# Fitting a nanobody to a mixed surface on PAI 2

Long, flexible arginines and glutamates share this site with small alanine, serine and threonine side chains, and a proline-bearing loop runs beside the helices that carry them. A binder has to cover the nonpolar parts of that surface without burying charges or backbone groups that lack a partner. The target is protease synthase and sporulation protein PAI 2, and the binder is a nanobody (VHH). All structures here are predicted, and each verdict on binding is computed from them rather than measured.

Target sequence: MFVPASFAETDTAKLHEFMRRYSFAVLTTHGADGLTANHLPLLLDAEAGPRGRLFGHMARANPQWRQAGGEALAVFSGPHTYVSPTWYEEEGTVPTWNYVAVHAYGRFQIVEDDDELLEILRRSVATYESTMPAPWSFDDSAASVRGQLKAIVGFHVEITRLEGKWKLNQNHPERRRRRVAEELESRDDADSVAIAELMRQSLE

Starting nanobody: QVQLQESGGGLVQAGGSLRLSCVASGRTSGLGSMVWFRQAPGKERKFVAAIIFGFLKYAESVKGRFTISRDNAKNTVHLQMNSLKPEDTAVYYCHSQDYRESKNYWGKGTQVTVSS

Predicted complex (target, then binder):
Amino acid sequence: MFVPASFAETDTAKLHEFMRRYSFAVLTTHGADGLTANHLPLLLDAEAGPRGRLFGHMARANPQWRQAGGEALAVFSGPHTYVSPTWYEEEGTVPTWNYVAVHAYGRFQIVEDDDELLEILRRSVATYESTMPAPWSFDDSAASVRGQLKAIVGFHVEITRLEGKWKLNQNHPERRRRRVAEELESRDDADSVAIAELMRQSLE
Amino acid sequence: QVQLQESGGGLVQAGGSLRLSCVASGRTSGLGSMVWFRQAPGKERKFVAAIIFGFLKYAESVKGRFTISRDNAKNTVHLQMNSLKPEDTAVYYCHSQDYRESKNYWGKGTQVTVSS
């Protein structure tokens, strides 16, 4: 990812928190057939290795798992919004986008063990069901549940590099940044409000 | 088997504070989350705050007023509730899922009443 110094976020704990918050990511892999990308929930084990480890599953019919053994890129996208130069009330300014994102690079590996695959599924269910008023869980004691594991492939991404970009007008004077935050706060769309909140935090 | 026990509820005036605790006992090693819900009379149970595999989530209605925290040495999760409003009146439940056994556990709840 192209990350100018003024937009760089390098705090691993902050990057990990972001990845957990925006966990529905794009997994990009490469192989003999070229590039492949899929939208998948990617869970983070922050304690596995120095930068953490991603884990997830996909349908066996999804051919992306055949590209295992190579490098993967996981893209975690947060809020983003357009910034009009008219909001600066100054000449010689240009339009831009403010946004936040994390890239995780690592080795893409398949999970072969059924018990490990089942743990991946249970952790996924526990993560996304925990905020439901009547959380669902599945019973893995039945032989039919283990038979259904044959339709899916589990995987890890052993993270080797993390990159964070918090592009929030940091390269502009405080006056411009405050005017942009005010305009975004007034817009009532979720992404504009979220970027304005992040801009306010970066000014303090 | 896991048992969850809430404590710290009570009657408080609007603008006041309470601290709830949820103590987990039994086979707690498979618990990946500790979640606070609340249920007002005649209403559906609603999410309040959670620690889910180490990250924090809050319902929008409590952001900035409530803080969830964990004391791992005591298998205890706390909910610090500040700037309480009459709308916060409810029975507060602690929930956890044992992801290794795929089982949901609920506490019996603790009453919080906020008077004007």
């Amino acid at each position: 990812m192209f990350v100018p110094a003024s937009f760089a976020e390098t705090d691993t704990a902050k990057l990990h928190e972001f990845m957990r918050r925006y966990s529905f990511a794009v997994l990009t892999t490469h192989g003999a057939d070229g590039l492949t990308a899929n939208h998948l929930p990617l869970l983070l084990d922050a304690e596995a290795g120095p930068r953490g480890r991603l884990f997830g599953h996909m349908a066996r019919a999804n051919p992306q798992w055949r590209q295992a053994g190579g490098e993967a890129l996981a893209v975690f996208s947060g809020p983003h919004t357009y910034v009009s130069p008219t909001w600066y009330e100054e000449e010689g300014t240009v339009p831009t986008w403010n946004y936040v994102a994390v890239h995780a690079y690592g080795r893409f590996q398949i999970v072969e063990d059924d018990d490990e695959l089942l743990e991946i599924l249970r952790r996924s269910v526990a993560t996304y069901e925990s905020t439901m008023p009547a959380p669902w869980s599945f019973d893995d004691s039945a032989a039919s549940v283990r038979g259904q594991l044959k339709a899916i492939v589990g995987f890890h991404v052993e993270i080797t590099r993390l990159e964070g970009k918090w592009k929030l007008n940091q390269n502009h004077p405080e006056r411009r940044r405050r005017r942009v935050a005010e305009e975004l706060e007034s817009r009532d769309d979720a992404d504009s409000v979220a970027i304005a909140e992040l801009m306010r935090q970066s000014l303090e | 088997q896991v048992q969850l026990q809430e404590s710290g509820g009570g009657l408080v005036q609007a603008g006041g504070s309470l601290r709830l605790s949820c103590v987990a006992s039994g086979r707690t090693s498979g618990l990946g989350s500790m979640v606070w819900f609340r249920q007002a009379p005649g209403k559906e149970r609603k999410f309040v705050a959670a620690i889910i595999f180490g990250f924090l989530k809050y319902a929008e209605s409590v952001k900035g007023r409530f803080t969830i925290s964990r004391d791992n040495a005591k298998n205890t999760v706390h909910l610090q509730m500040n700037s309480l409003k009459p709308e916060d009146t409810a029975v507060y439940y602690c929930h956890s899922q044992d992801y290794r056994e795929s089982k949901n556990y609920w506490g019996k709840g603790t009453q919080v009443t906020v008077s004007s």

Numbering is sequential along each chain, with no antibody scheme applied. In the starting model, the nanobody's CDR2 loop lies against target R20 and the helix spanning R123 to S130, while CDR3 reaches from E119 to F138. Framework residues cover target T131 to P135. Every edit is made in the nanobody and compared with the parent sequence, the best design so far.

## Round 1: I52H, Y99F, N104W

With I52H in CDR2 and Y99F and N104W in CDR3, predicted binding is greatly reduced. In the parent sequence, I52 rests on target T127 and S130, Y99 lies across E119, R122 and R123, and N104 hydrogen-bonds to S137 and the P135 backbone. The variant has no reliable placement on the target, so the responsible edit cannot be identified. All three are dropped.

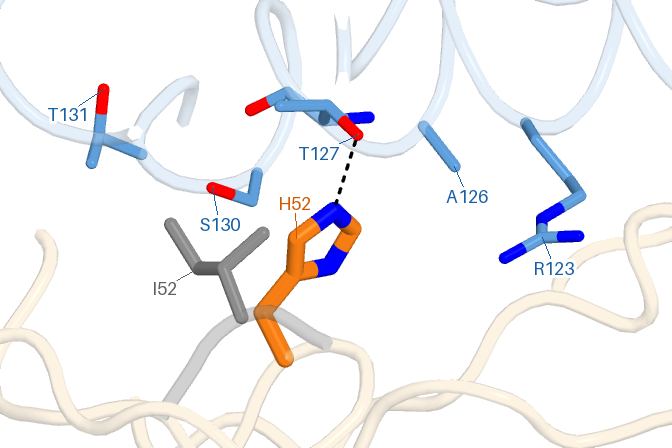
I52H near target T127 and S130, with the old side chain in gray, the new one in orange and target residues in blue. In every panel, a dashed line is a polar contact in that particular model; the text counts only contacts that most of the models share.

## Round 2: K103R

K103R in CDR3 leaves predicted binding essentially unchanged. The lysine only grazes target S137, and the arginine finds no lasting partner, although binder Q97 loses its hydrogen bond to the target W136 backbone. Exchanging positive side chains at the edge of the interface seems to matter little, and the parent sequence stays.

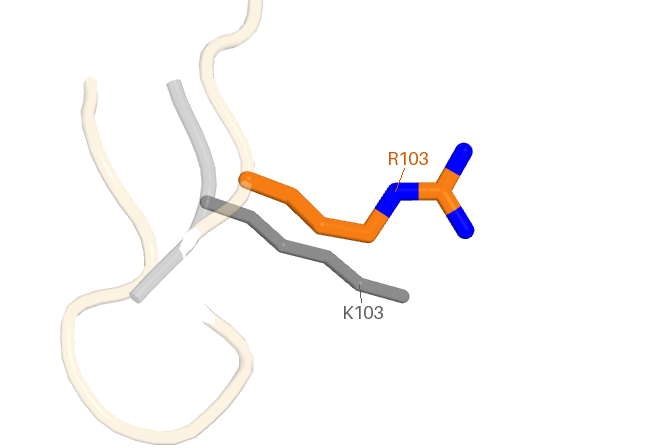
K103R, with no target residue close enough to be drawn.

## Round 3: F53T

F53T in CDR2 is expected to hurt badly. The phenylalanine covers target R123, A126 and T127 while its backbone hydrogen-bonds to R20, linking two helices. With threonine, the complex cannot be modelled with confidence. A short, branched side chain probably cannot span the same surface, and F53 is retained.

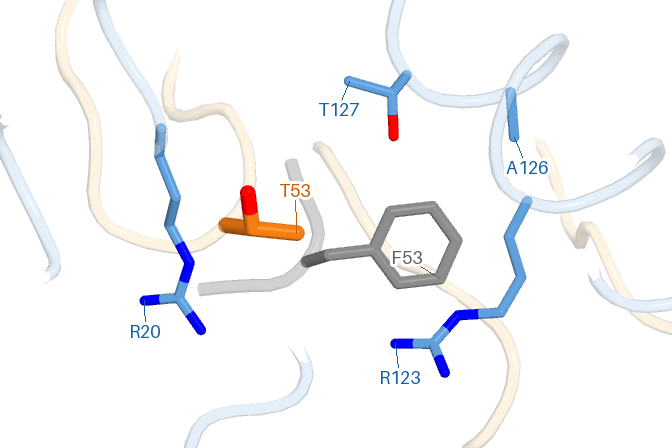
F53T beside target R20, R123, A126 and T127.

## Round 4: S33I, Q97I, S102N

Combining S33I in CDR1 with Q97I and S102N in CDR3 greatly improves predicted binding. Position 33 trades a hydrogen bond to target S130 for packing against A126. Position 97 gives up hydrogen bonds to the backbones of A126 and W136 and settles against S130 and P135. N102 bonds to D140 and the F138 backbone, whereas the serine bonded to S137 and leaned on F138.

Elsewhere, binder K57 gains contact with target T131, F53 leaves A126, and N104 loses both its hydrogen bonds. Nonpolar cover over small residues and a proline plausibly outweighs those losses, but no edit can be credited alone. The triple variant becomes the parent sequence.

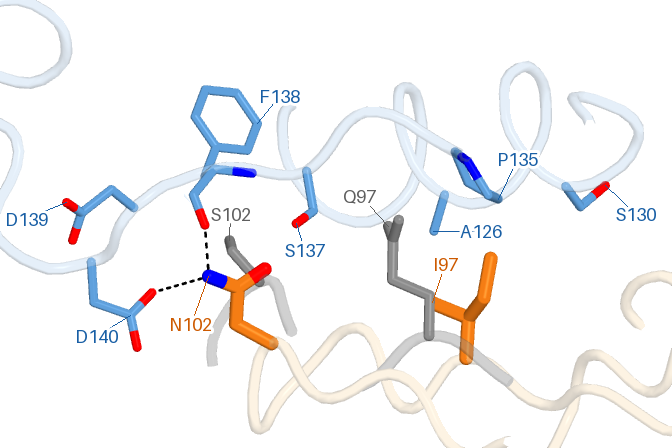
Q97I and S102N with target A126, S130, P135 and S137 through D140.

## Round 5: F55L

F55L in CDR2 is expected to help. The phenylalanine touches target E17, R20 and R21, while leucine keeps only the two arginines. Its neighbor L56 gains a backbone hydrogen bond to R21, and binder I33 now reaches target S130. Binder K63 no longer sits near the like charge of R21, though K57 loses T131.

The smaller side chain may let the loop settle while still covering the arginines' hydrocarbon stems. L55 is carried forward in the new parent sequence.

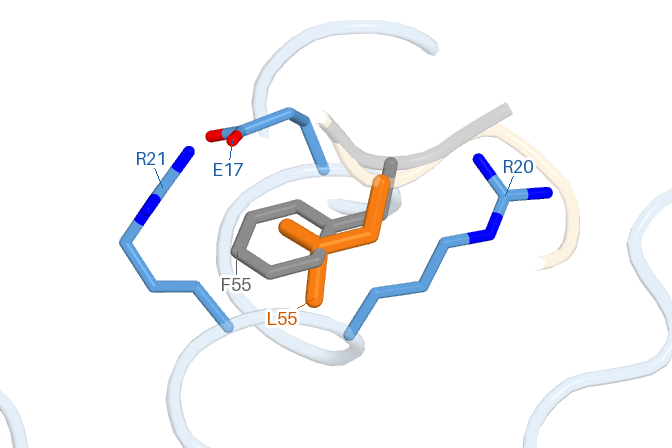
F55L against target E17, R20 and R21.

## Round 6: F53I

Predicted binding falls sharply with F53I. The backbone bond to target R20 survives, but isoleucine does not pack against R123 as the ring does. Binder R45 gains packing on target P133, while three contacts disappear: I33 with S130, I97 with P135, and Y99 with E119. Hydrophobicity alone appears insufficient here, and the edit is discarded.

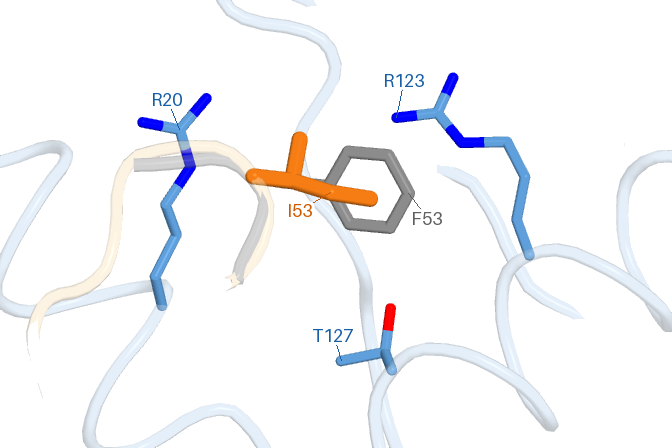
F53I near target R20, R123 and T127.

## Round 7: F53Q

F53Q reduces predicted binding. Glutamine keeps the backbone bond to target R20 and replaces ring packing on R123 with a hydrogen bond. Binder Y99 also bonds to R123 and N102 meets R122, but I33, I97 and Y99 lose the same contacts as in round 6. The new polar interactions seem to repay only part of the lost packing, so phenylalanine stays.

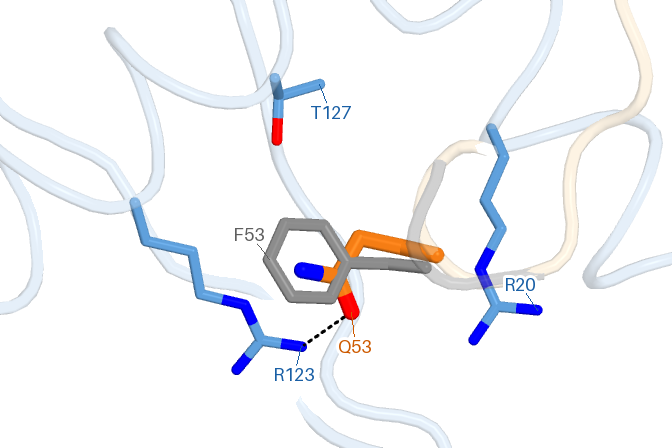
F53Q alongside target R20, R123 and T127.

## Round 8: Y99I

Y99I in CDR3 is expected to hurt considerably. Isoleucine still touches target R122 and R123 and adds A126, but it misses E119, which the tyrosine reaches. Binder I97 also loses target P135, and N102 its hydrogen bond to D140. The long, flat tyrosine may help hold the rest of CDR3 in position, and it remains in the parent sequence.

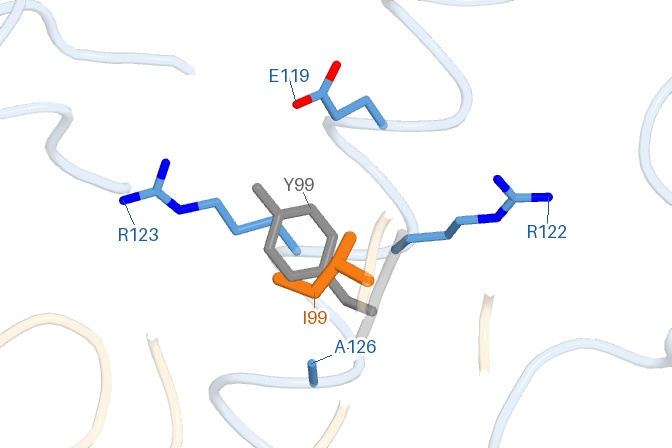
Y99I among target E119, R122, R123 and A126.

## Round 9: I52H, L55E, I97L

Together, I52H, L55E and I97L cause a large drop in predicted binding. The original residues pack on target T127 and S130, on R20 and R21, and on S130 and P135, respectively. Glutamate could in principle pair with the arginines, but there is no trustworthy pose in which to check. I52H also appears in round 1, which makes it a suspect without isolating it. None of these edits is kept.

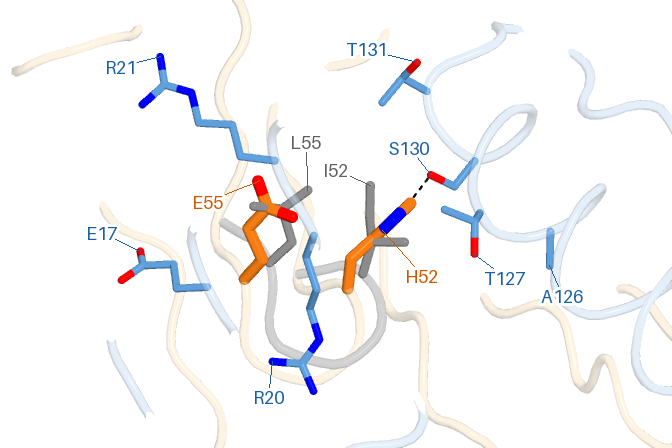
I52H and L55E with target E17, R20, R21, T127 and S130.

## Round 10: F53E

With F53E, predicted binding holds about level. Glutamate preserves the backbone bond to target R20 and forms a salt bridge with R123 in place of ring packing. Binder Y99 gains a hydrogen bond to R123 and contact with A126. Against that, binder I33 loses S130 and R100 comes near the like charge of R123.

Charge pairing apparently compensates for the ring better than glutamine's neutral hydrogen bond does. With no net gain, the parent sequence keeps F53.

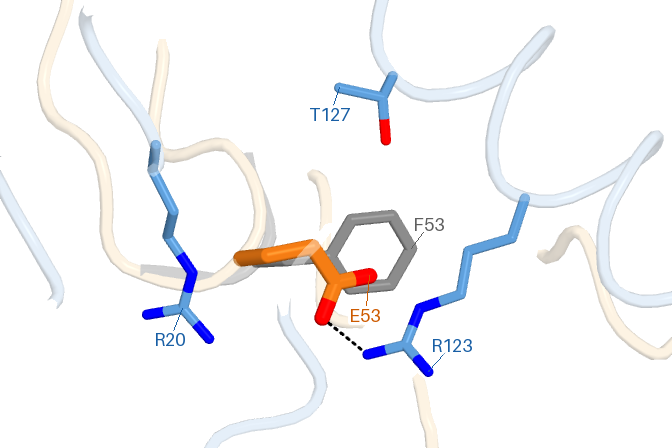
F53E next to target R20, R123 and T127.

## Round 11: I33F, N102L, N104M

The set I33F, N102L and N104M is expected to hurt severely. In the parent sequence, I33 fits against target A126 and S130, N102 bonds to F138 and D140, and N104 only brushes P135. The variant yields no dependable complex. Phenylalanine may crowd the helix, and leucine lacks asparagine's hydrogen-bonding amide, but these explanations cannot be separated. The set is dropped.

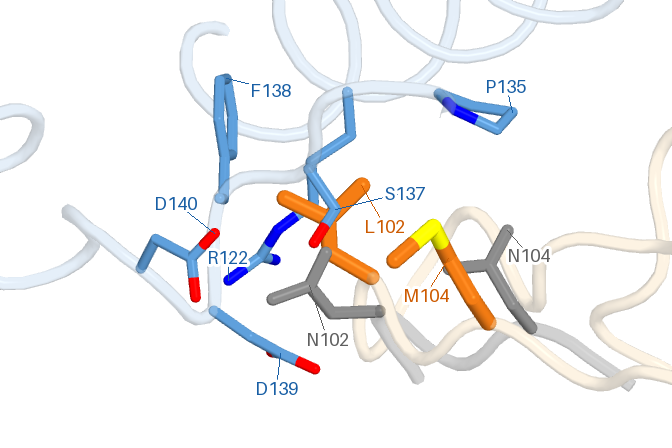
N102L and N104M near target P135, S137, F138 and D140.

## Round 12: L55Y, Y99F, R100K

Predicted binding is reduced when L55Y, Y99F and R100K are combined. Y55 still covers target R20 and R21, and F99 keeps the tyrosine's packing partners. K100, however, merely skims target E119 and R122, whereas R100 in the parent sequence forms a salt bridge with E119. Binder L56 loses its backbone bond to R21 as K57 regains T131. Either lost interaction could contribute, and the parent sequence stands.

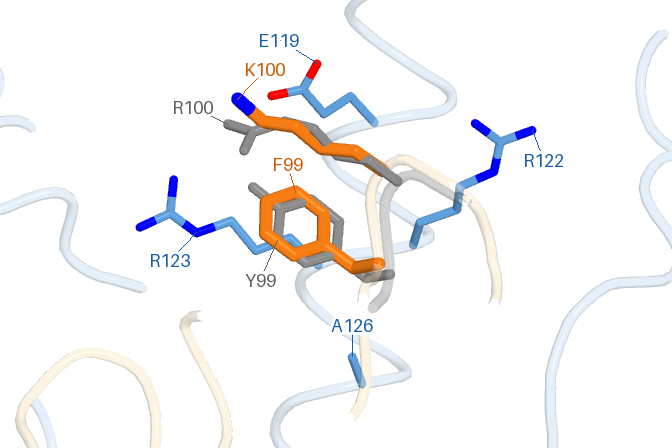
Y99F and R100K with target E119, R122, R123 and A126.

## Round 13: Y99K

Y99K brings a steep fall in predicted binding. The tyrosine's contacts with target E119, R122 and R123 give way to a complex too uncertain to interpret. Lysine might pair with E119, but it removes the flat ring and puts a positive charge beside two arginines, a likely poor exchange. Y99 stays.

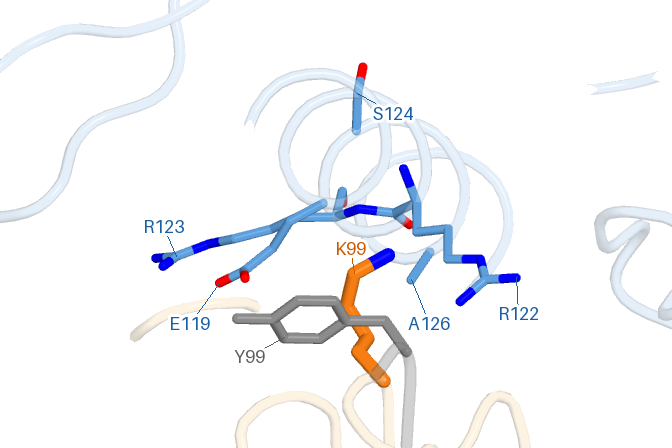
Y99K laid onto the parent sequence's pose, near target E119, R122 and R123.

## Round 14: G54Y

G54Y in CDR2 is expected to hurt. Glycine makes only marginal contact with target R20, and tyrosine packs against it, so the contacts do not explain the decline. The loop may need a backbone conformation that glycine adopts more easily. The edit is not kept.

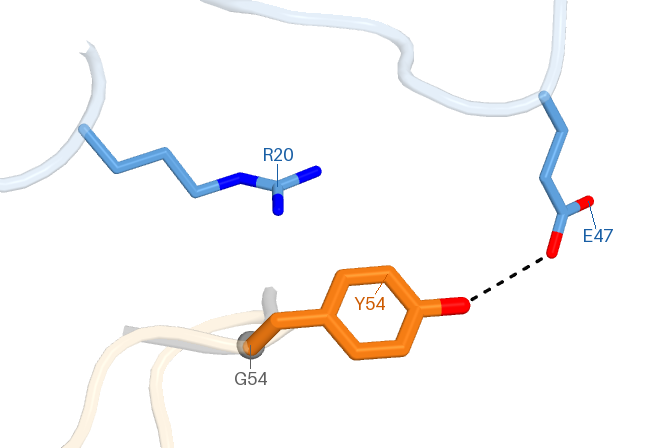
G54Y near target R20 and E47.

## Round 15: F53Y, L56Q, N102K

F53Y, L56Q and N102K together lower predicted binding by a wide margin. Y53 keeps the backbone bond to target R20 but no longer packs on R123. Q56 has no stable contact, so the backbone bond to R21 is gone. K102 forms a salt bridge with target D140 but gives up the bond to the F138 backbone. The new charge pair does not rescue the combination, and the blame cannot be apportioned. The parent sequence is unchanged.

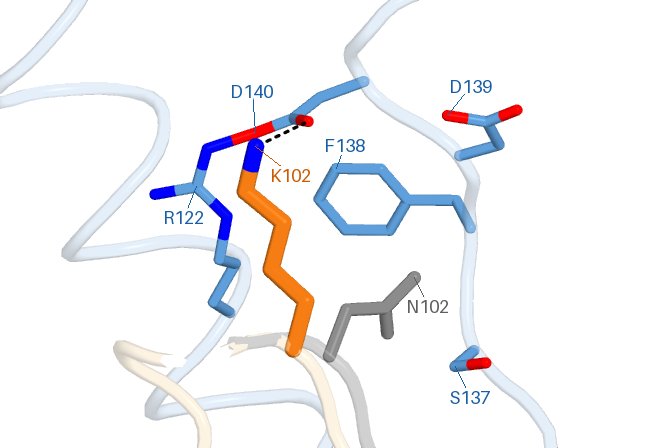
N102K beside target S137, F138, D139 and D140.

## Round 16: I52Y

With I52Y alone, predicted binding is much reduced. Isoleucine sits against target T127 and S130, whereas the tyrosine variant has no convincing docked arrangement. The space against this helix may be too tight for a ring, which would also fit both variants containing I52H. I52 is retained.

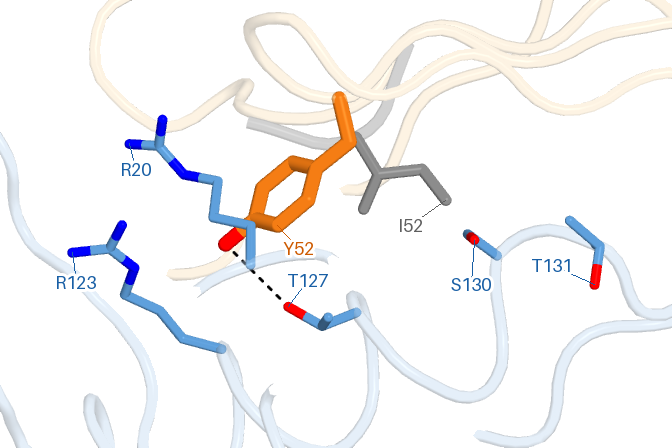
I52Y near target R123, T127, S130 and T131.

## Round 17: L55I

L55I is expected to hurt greatly. Isoleucine keeps target R20 and R21 and adds E17, yet binder L56 loses its backbone bond to R21. That bond is also absent with phenylalanine or tyrosine at position 55. Branching next to the backbone may disturb the loop, although one lost bond hardly explains so large an effect. Leucine stays.

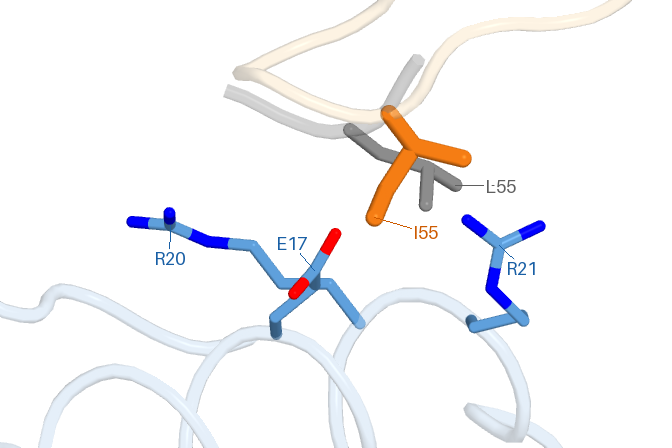
L55I against target E17, R20 and R21.

## Round 18: F53W

F53W strongly reduces predicted binding. Tryptophan still packs on target R123 and adds a hydrogen bond to T127, but its backbone now bonds to target A46 instead of R20. Binder L56 loses R21 and I97 loses P135, while K57 gains T131. The larger ring seems to displace CDR2, so touching R123 is not enough. The edit is dropped.

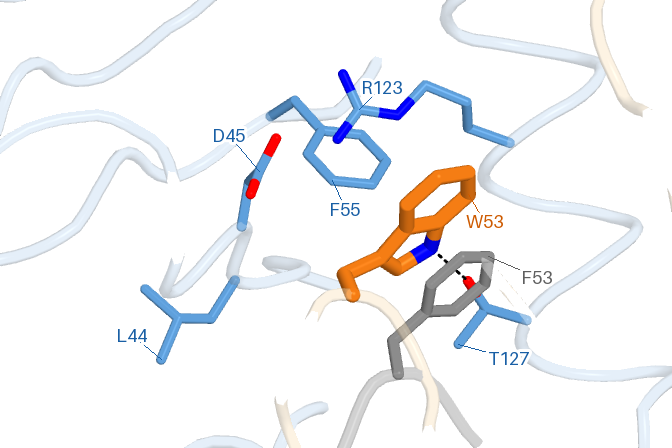
F53W with target L44, D45, F55, R123 and T127.

## What this target asks of a binder

The best design is the parent sequence from round 5, carrying S33I, F55L, Q97I and S102N. Its predicted binding is greatly improved over the start, and its modelled interface is moderately confident.

Final nanobody: QVQLQESGGGLVQAGGSLRLSCVASGRTSGLGIMVWFRQAPGKERKFVAAIIFGLLKYAESVKGRFTISRDNAKNTVHLQMNSLKPEDTAVYYCHSIDYRENKNYWGKGTQVTVSS

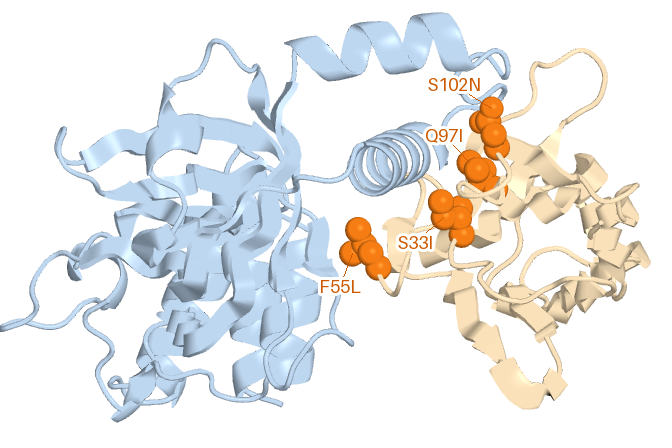
The final complex, with the target in pale blue, the binder in pale orange and side chains that differ from the start as orange spheres.

The predictions favor compact nonpolar side chains over target A126, T127, S130 and P135, supplied by binder I33, I52 and I97, although positions 33 and 97 are never tested alone. Binder V35, F37, R45, F47 and H95 complete the contact with target S130 to P135 and remain unedited.

At the target's arginines, shape appears to matter. Position 53 favors phenylalanine against R123, with glutamate a comparable alternative. Position 55 favors leucine over R20 and R21, where it accompanies backbone hydrogen bonds from binder residues 53 and 56, and position 54 does better as glycine than as tyrosine. Tyrosine is preferred at 99, across target E119, R122 and R123. At the polar edge, the best model pairs binder R100 with E119 and N102 with D140 and the F138 backbone.

The predictions argue against a ring at 52, β-branched side chains at 53, 55 or 99, tryptophan or glutamine at 53, and lysine at 99. Above all, they favor side chains that fit while leaving their neighbors' contacts intact, since an added contact here often comes with losses elsewhere.